Side-chain substitutions in a minibinder against a SymE-like protein

The starting design is a 91-residue minibinder modelled against a toxin SymE-like domain-containing protein from Comamonadaceae. Its third strand pairs with a target strand, while its second helix and C-terminal loop meet the neighbouring surface. Every structure and every effect on binding described here is computed, not measured.

Target sequence: MNTETVNNTGIRIGHFYKVPRGFEMPFAGRWLKAVGHHAGCINFRAAAGNFLSLGNATAELLAKHADEVRVTSPKSFC

Starting design: MKKRYAVLADAGGNSRPIPFRTLDELLAKLARELPDSPAAFAKVRAQLVMAWRKRRKIFILFRDSDGNQMMVVLDPNSAKPSPVKKFRLLQ

Binder residues K57, F59 and L61 form backbone hydrogen bonds along target F51 and S53. The binder's M50, K54, R56 and I58 gather around target F51, and its F59, L61 and M71 meet target P26. Binder Q47 hydrogen-bonds to target H38 and N43, and the backbone of binder R88 pairs with that of target E24. Below, residues belong to the binder unless marked as the target's. Each variant is compared with the parent sequence, meaning the best design up to that point.

1. What happens with F59A in strand 3 and F87L in the C-terminal loop? The variant ranks far worse and cannot be placed reliably on the target. In the parent, F59 lies against target P26 and F27, while F87 only grazes target E24 and M25. Removing the ring at 59 plausibly uncovers a hydrophobic patch, although the two substitutions are not tested apart.

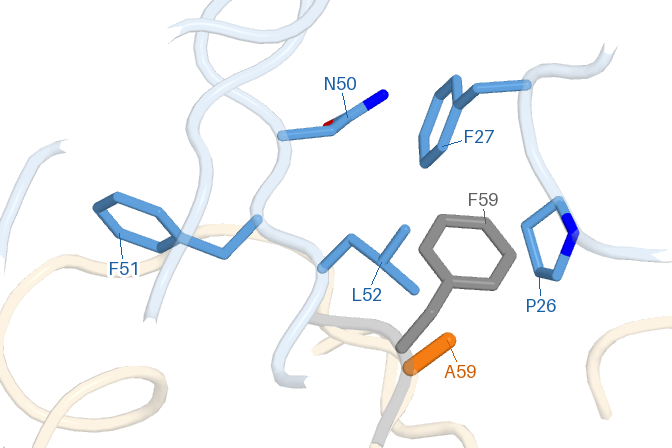
F59A near target P26, F27 and F51, with the old side chain gray, the new one orange and target residues blue. Here and below, any dashes link polar atoms that lie close in one sampled model; a bond that most other predictions lack is treated as absent in the text.

2. How do K43S in helix 2 and I58V and L61K in strand 3 fare together? They are predicted to impair binding severely, leaving the binder's position uncertain. Originally K43 contacts target C41, I58 target F51, and L61 target P26 and L54. A charge in that last, nonpolar setting is probably costly, but the two shortened side chains may contribute.

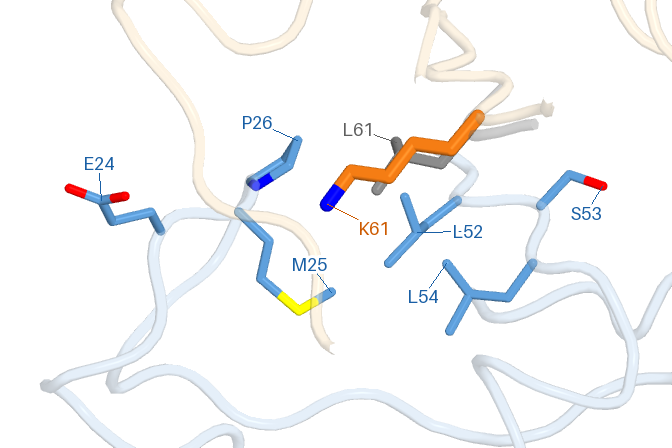
L61K laid onto the earlier design's pose, near target M25, P26, L52 and L54.

3. What follows from A46G in helix 2 with L61P? The result is a large predicted loss, with no dependable model of the complex. A46 only skims target H38 and A39, whereas L61 shares backbone hydrogen bonding with target S53. Proline lacks an amide hydrogen and could disrupt that pairing, and glycine could loosen the helix.

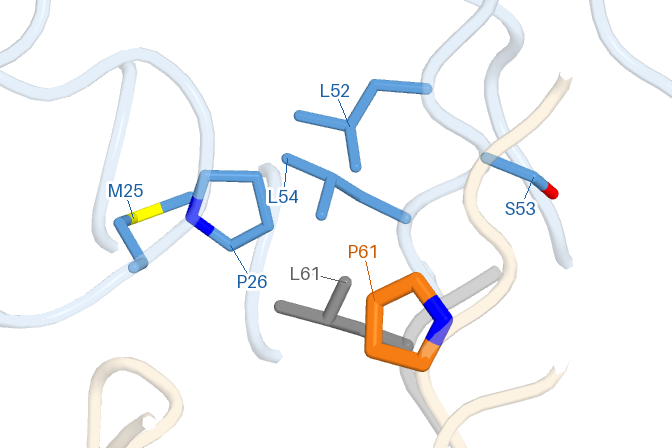
L61P beside target P26, S53 and L54.

4. Does L89I, an exchange of isomers in the C-terminal loop, matter? It ranks better and enters the parent sequence. Leucine scarcely reaches target T58, while isoleucine rests against it, and neighbouring L90 eases away from target L61. The loop may settle more comfortably without leucine at 89, though these small contact shifts do not establish a cause.

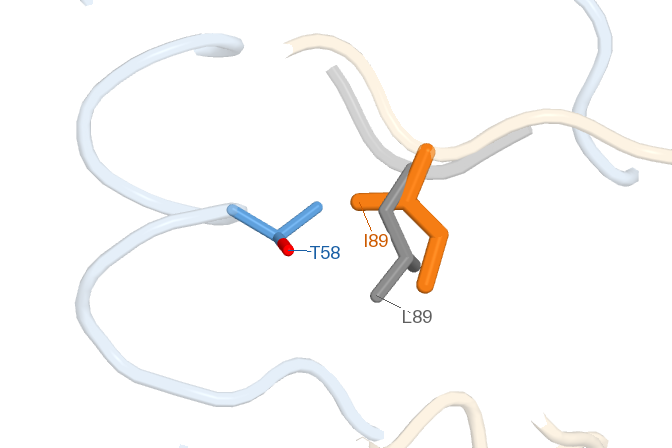
L89I beside target T58.

5. What is the effect of the loop substitutions K57S and R88H? Together they are expected to hurt greatly. Both positions keep their backbone hydrogen bonds, but serine gives up the lysine's contact with target N50, and histidine loses the salt bridge that R88 makes with target E24 in the current parent. Both replacements are shorter and largely uncharged, and either lost interaction could be responsible.

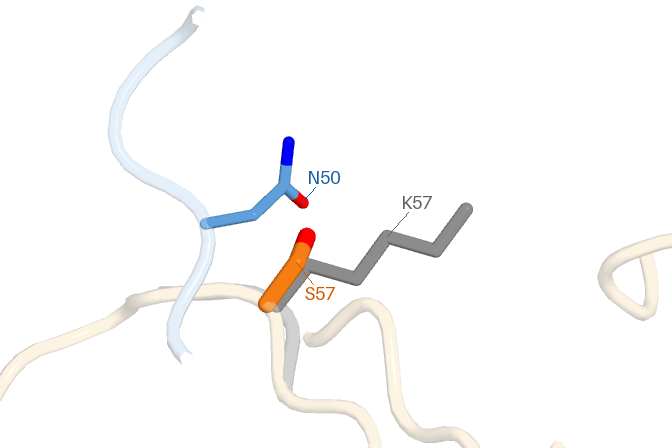
K57S beside target N50.

6. How does A31E, in helix 1, compare with the parent? It ranks about the same and is not kept. Neither alanine nor glutamate makes lasting contact with the target, so the added charge presumably lies too far from the interface to matter.

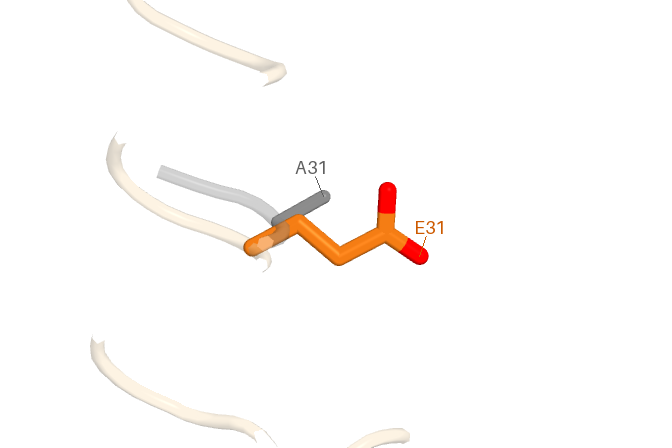
A31E, with no target residue close enough to be drawn.

7. What does M71A do in strand 4? It is predicted to destabilize the complex. Methionine's long, flexible side chain reaches target P26, and alanine's methyl group does not. New contacts appear elsewhere, from Q47 to target C41 and from L61 to target M25 and L52, but they apparently fail to make up for the thinner nonpolar cover over the proline.

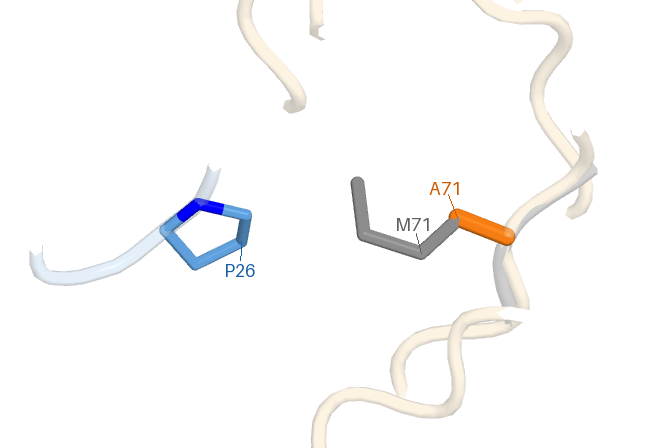
M71A beside target P26.

8. Where does K57Y, just before strand 3, rank? Far worse than the parent, and no trustworthy binding geometry emerges. Lysine runs alongside target N50 while its backbone bonds to target F51. A broad, rigid ring may fit poorly at this end of the strand pairing, although no specific clash can be identified. Because the substitution stands alone, it shows that position 57 is itself sensitive.

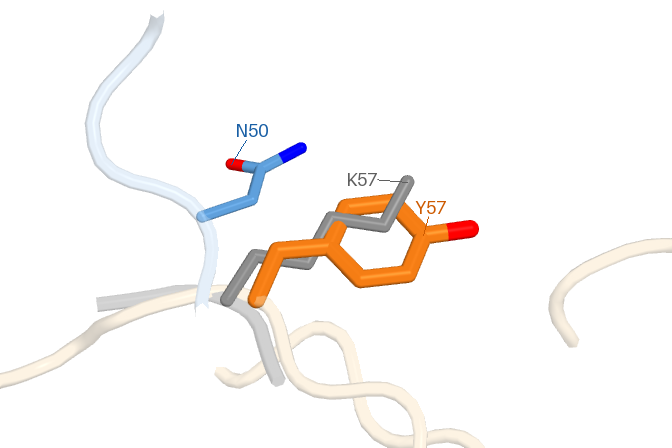
K57Y beside target N50.

9. What comes of combining R56I, F59W and M71K? A large loss is predicted. Isoleucine at 56 stays against target F51 but drops the hydrogen bond to the backbone of target G49, and lysine at 71 hardly reaches target P26. Tryptophan retains the contacts of F59 and extends to target N50, while K57 loses that residue and K54 loses target F51. Crowding by the larger ring is one possible cause, and the interactions lost at 56 and 71 are others.

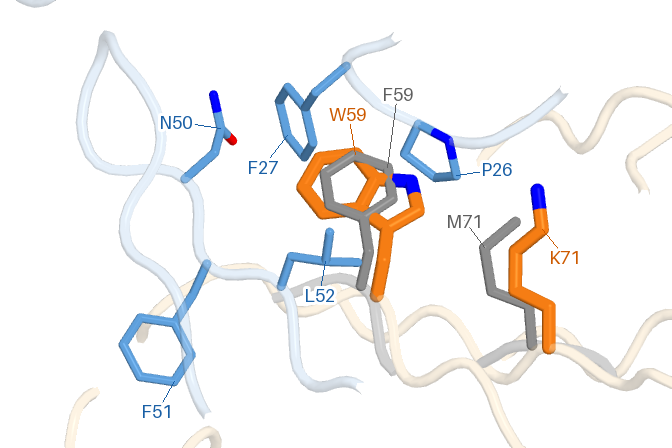
F59W and M71K near target P26, F27 and N50.

10. How does the design respond to three smaller hydrophobic residues, F59L, F87V and I89V? It ranks far worse, which the contacts do little to explain. Leucine still meets target P26 and F27, V87 loses only a faint touch on target M25, and V89 adds target F23 and M25 to its contact with target T58. A flat aromatic ring at 59 may suit the proline and phenylalanine opposite better than leucine does, but that effect is not isolated.

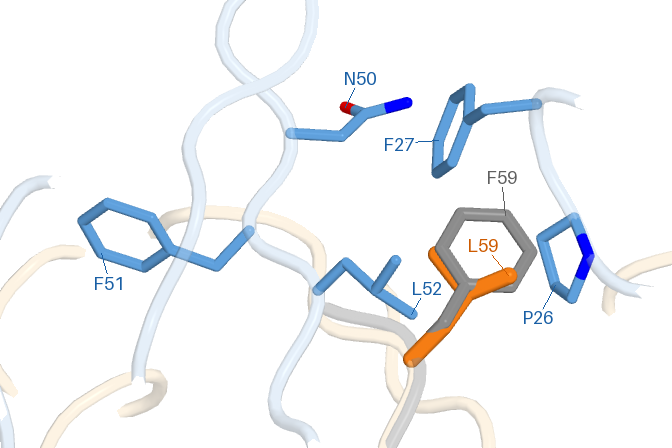
F59L near target P26, F27 and F51.

11. What about the adjacent pair K57P and I58V? They are predicted to destabilize the complex markedly. Proline preserves the contact with target N50 and the backbone bond to target F51, and valine still meets that phenylalanine. R56, however, slips off target G49. Proline's restricted backbone may reshape the approach to strand 3, or valine may fill its space less well; the contacts leave this unresolved.

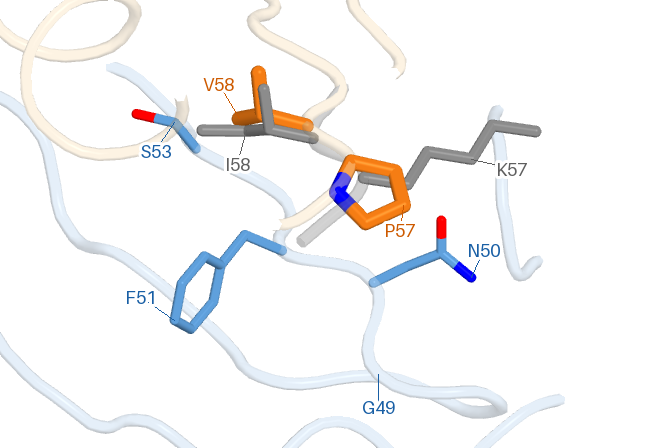
K57P and I58V near target G49, N50, F51 and S53.

12. What does the polar substitution I89N bring? Predicted binding is essentially unchanged, and the parent keeps isoleucine. Asparagine has no persistent partner on the target, so the contact with target T58 seems dispensable. This suggests that the earlier gain from L89I owes more to replacing leucine than to touching that threonine.

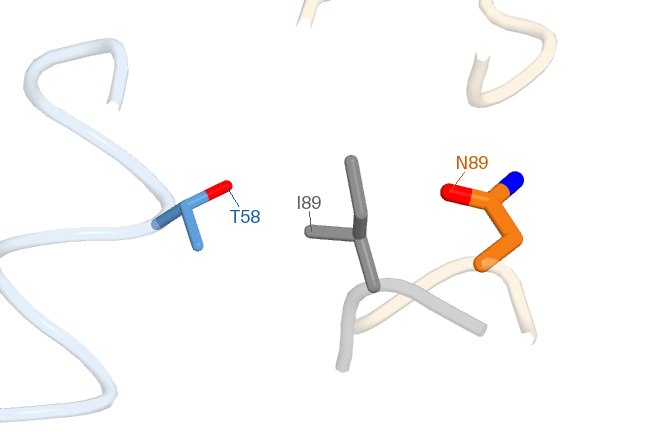
I89N beside target T58.

13. How do the conservative substitutions K57R, F59Y and L90I fare? They are expected to hurt. Arginine and tyrosine reproduce the contacts of the residues they replace, and isoleucine at 90 loses only a glancing contact with target F23. The contacts thus offer no clear explanation. Tyrosine's hydroxyl might be unwelcome near nonpolar target P26 and F27, but any of the three could be at fault.

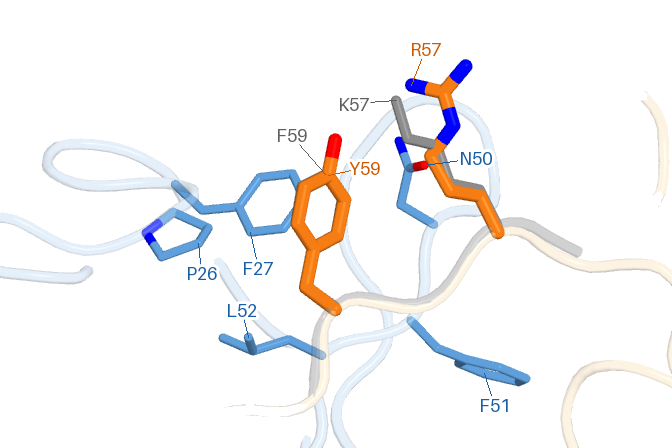
F59Y and K57R near target P26, F27 and N50.

14. What results from F87V and R88P in the C-terminal loop? The pair is predicted to impair binding sharply. Proline touches target E24 but makes neither the backbone hydrogen bond nor the salt bridge of arginine, as it has no amide hydrogen and no charge. V87 leaves the target, and L61 loses target P26. Releasing the hold on the glutamate is a likely cause, though F87V may share the blame.

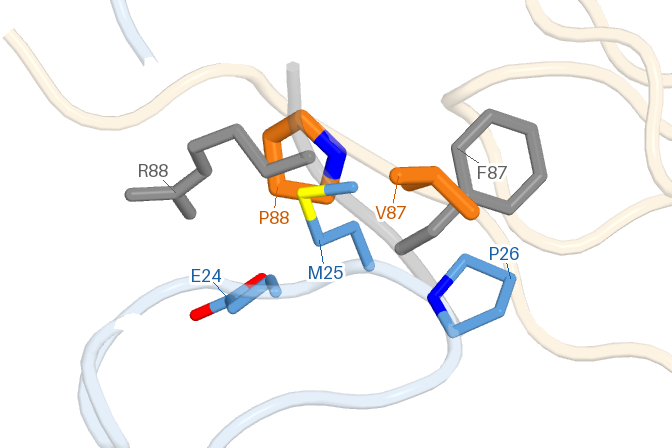
R88P and F87V near target E24, M25 and P26.

15. What results from D36N and L90P, in separate loops? They are predicted to improve binding, and both join the parent sequence. L90 only brushes target F23 and L61, whereas proline sits against target F23; binder L61 also gains target M25. Proline often stacks well on aromatic rings and may steady the tail. Position 36 stays clear of the target before and after, making L90P the likelier contributor without proving it.

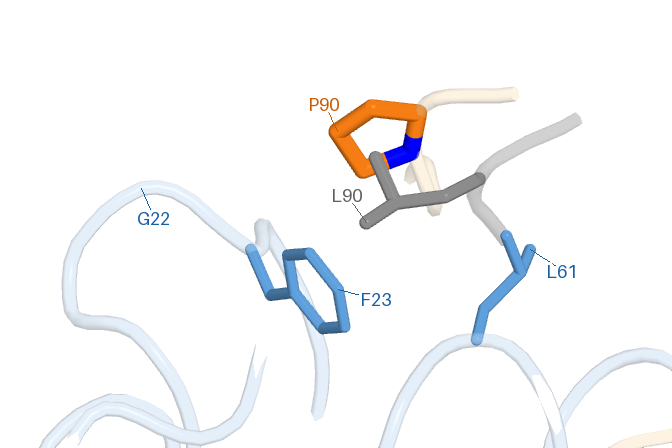
L90P near target G22, F23 and L61.

16. How does the variant with A31E, F41Y in helix 2, and K57Q compare? It gives a predicted gain, and all three substitutions are carried forward. Where lysine merely lies against target N50, glutamine hydrogen-bonds to it, keeping the backbone bond to target F51. Two amides can pair well because each offers a donor and an acceptor. Positions 31 and 41 have no lasting target contact, and A31E alone is neutral in an earlier parent, so the new bond is a plausible cause, though F41Y could act through the fold.

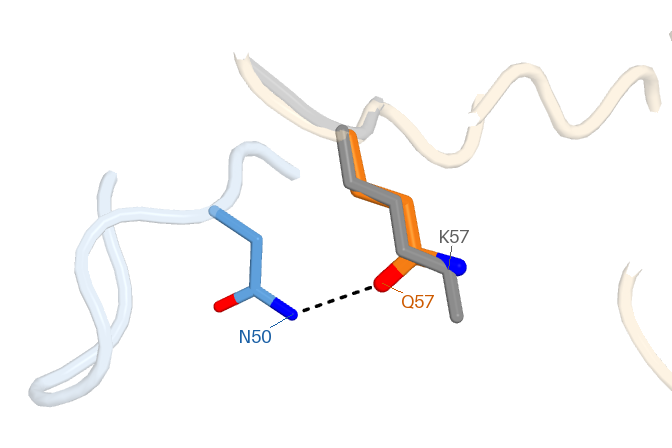
K57Q beside target N50.

17. Does L61F in strand 3 help or hurt? It ranks worse. Phenylalanine keeps leucine's contacts with target M25, P26 and L54 and adds target L52, and I89 gains target M25. Meanwhile M71 loses target P26, the same contact that disappears with M71A. The bulkier ring may displace the methionine, so touching more of the target need not mean a better fit.

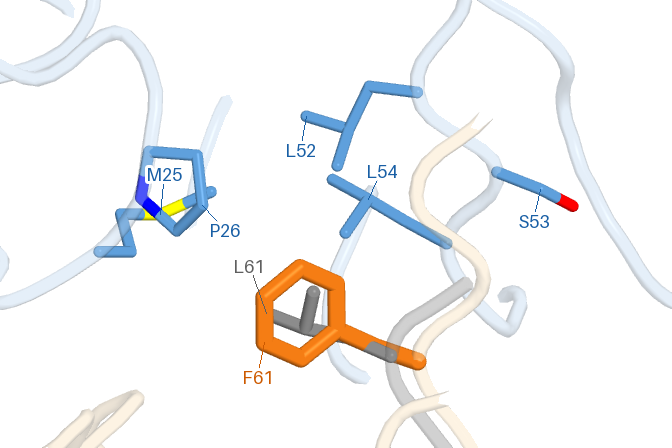
L61F near target M25, P26, L52 and L54.

18. What is the outcome of I60N in strand 3 with P90K? A large predicted loss. Isoleucine lies against target S53, which asparagine only grazes. Lysine still reaches target F23, but nearby R88 loses its salt bridge to target E24. Asparagine favors strands less than isoleucine, and removing proline may loosen the tail, so either substitution could account for the result.

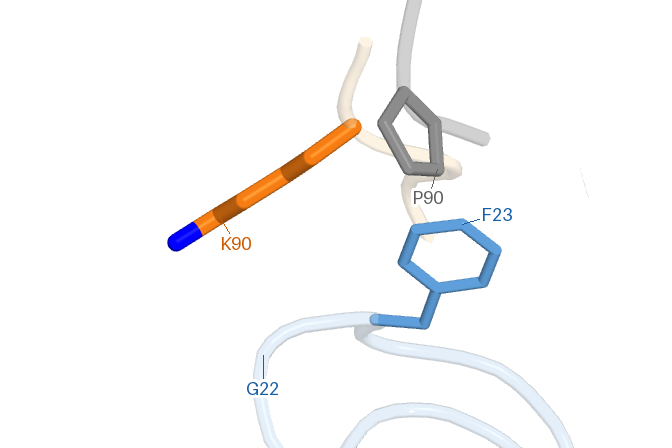
P90K near target G22 and F23.

The best design overall is variant 16, which carries A31E, D36N, F41Y, K57Q, L89I and L90P. It ranks far better than the starting design, and its interface is predicted with confidence.

Final design: MKKRYAVLADAGGNSRPIPFRTLDELLAKLERELPNSPAAYAKVRAQLVMAWRKRRQIFILFRDSDGNQMMVVLDPNSAKPSPVKKFRIPQ

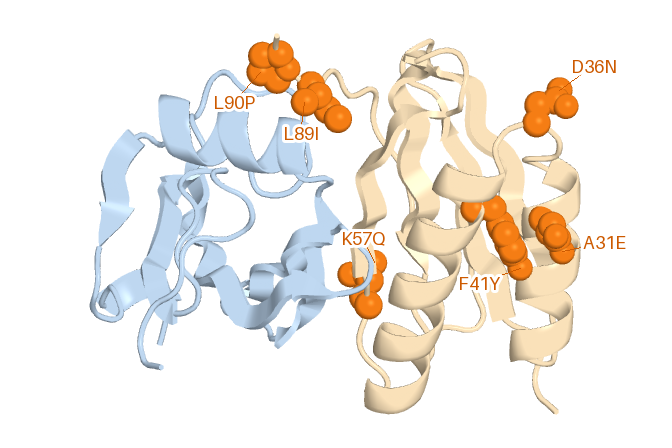
The whole final complex, with the target pale blue, the binder pale orange and side chains that differ from the start as orange spheres.

The predictions favor a binder whose residues 57 to 61 pair with the target backbone at F51 and S53. Along this stretch they prefer glutamine at 57 to hydrogen-bond with target N50, isoleucines at 58 and 60, and a closely fitted nonpolar group of F59, L61 and M71 around target P26. M50, K54 and R56 flank target F51, and Q47 supplies hydrogen bonds, although none of these is varied alone. In the tail, the favored arrangement has arginine at 88 holding target E24 by backbone and charge, with proline at 90 against target F23. Position 89 accepts either isoleucine or asparagine.

The clearest things to avoid, each predicted to hurt on its own, are tyrosine at 57, phenylalanine at 61 and alanine at 71. The combined variants also argue, less directly, against replacing F59, shortening I58, putting polar or charged side chains at 60, 61 or 71, and placing proline at 57, 61 or 88, where the binder's backbone pairs with the target.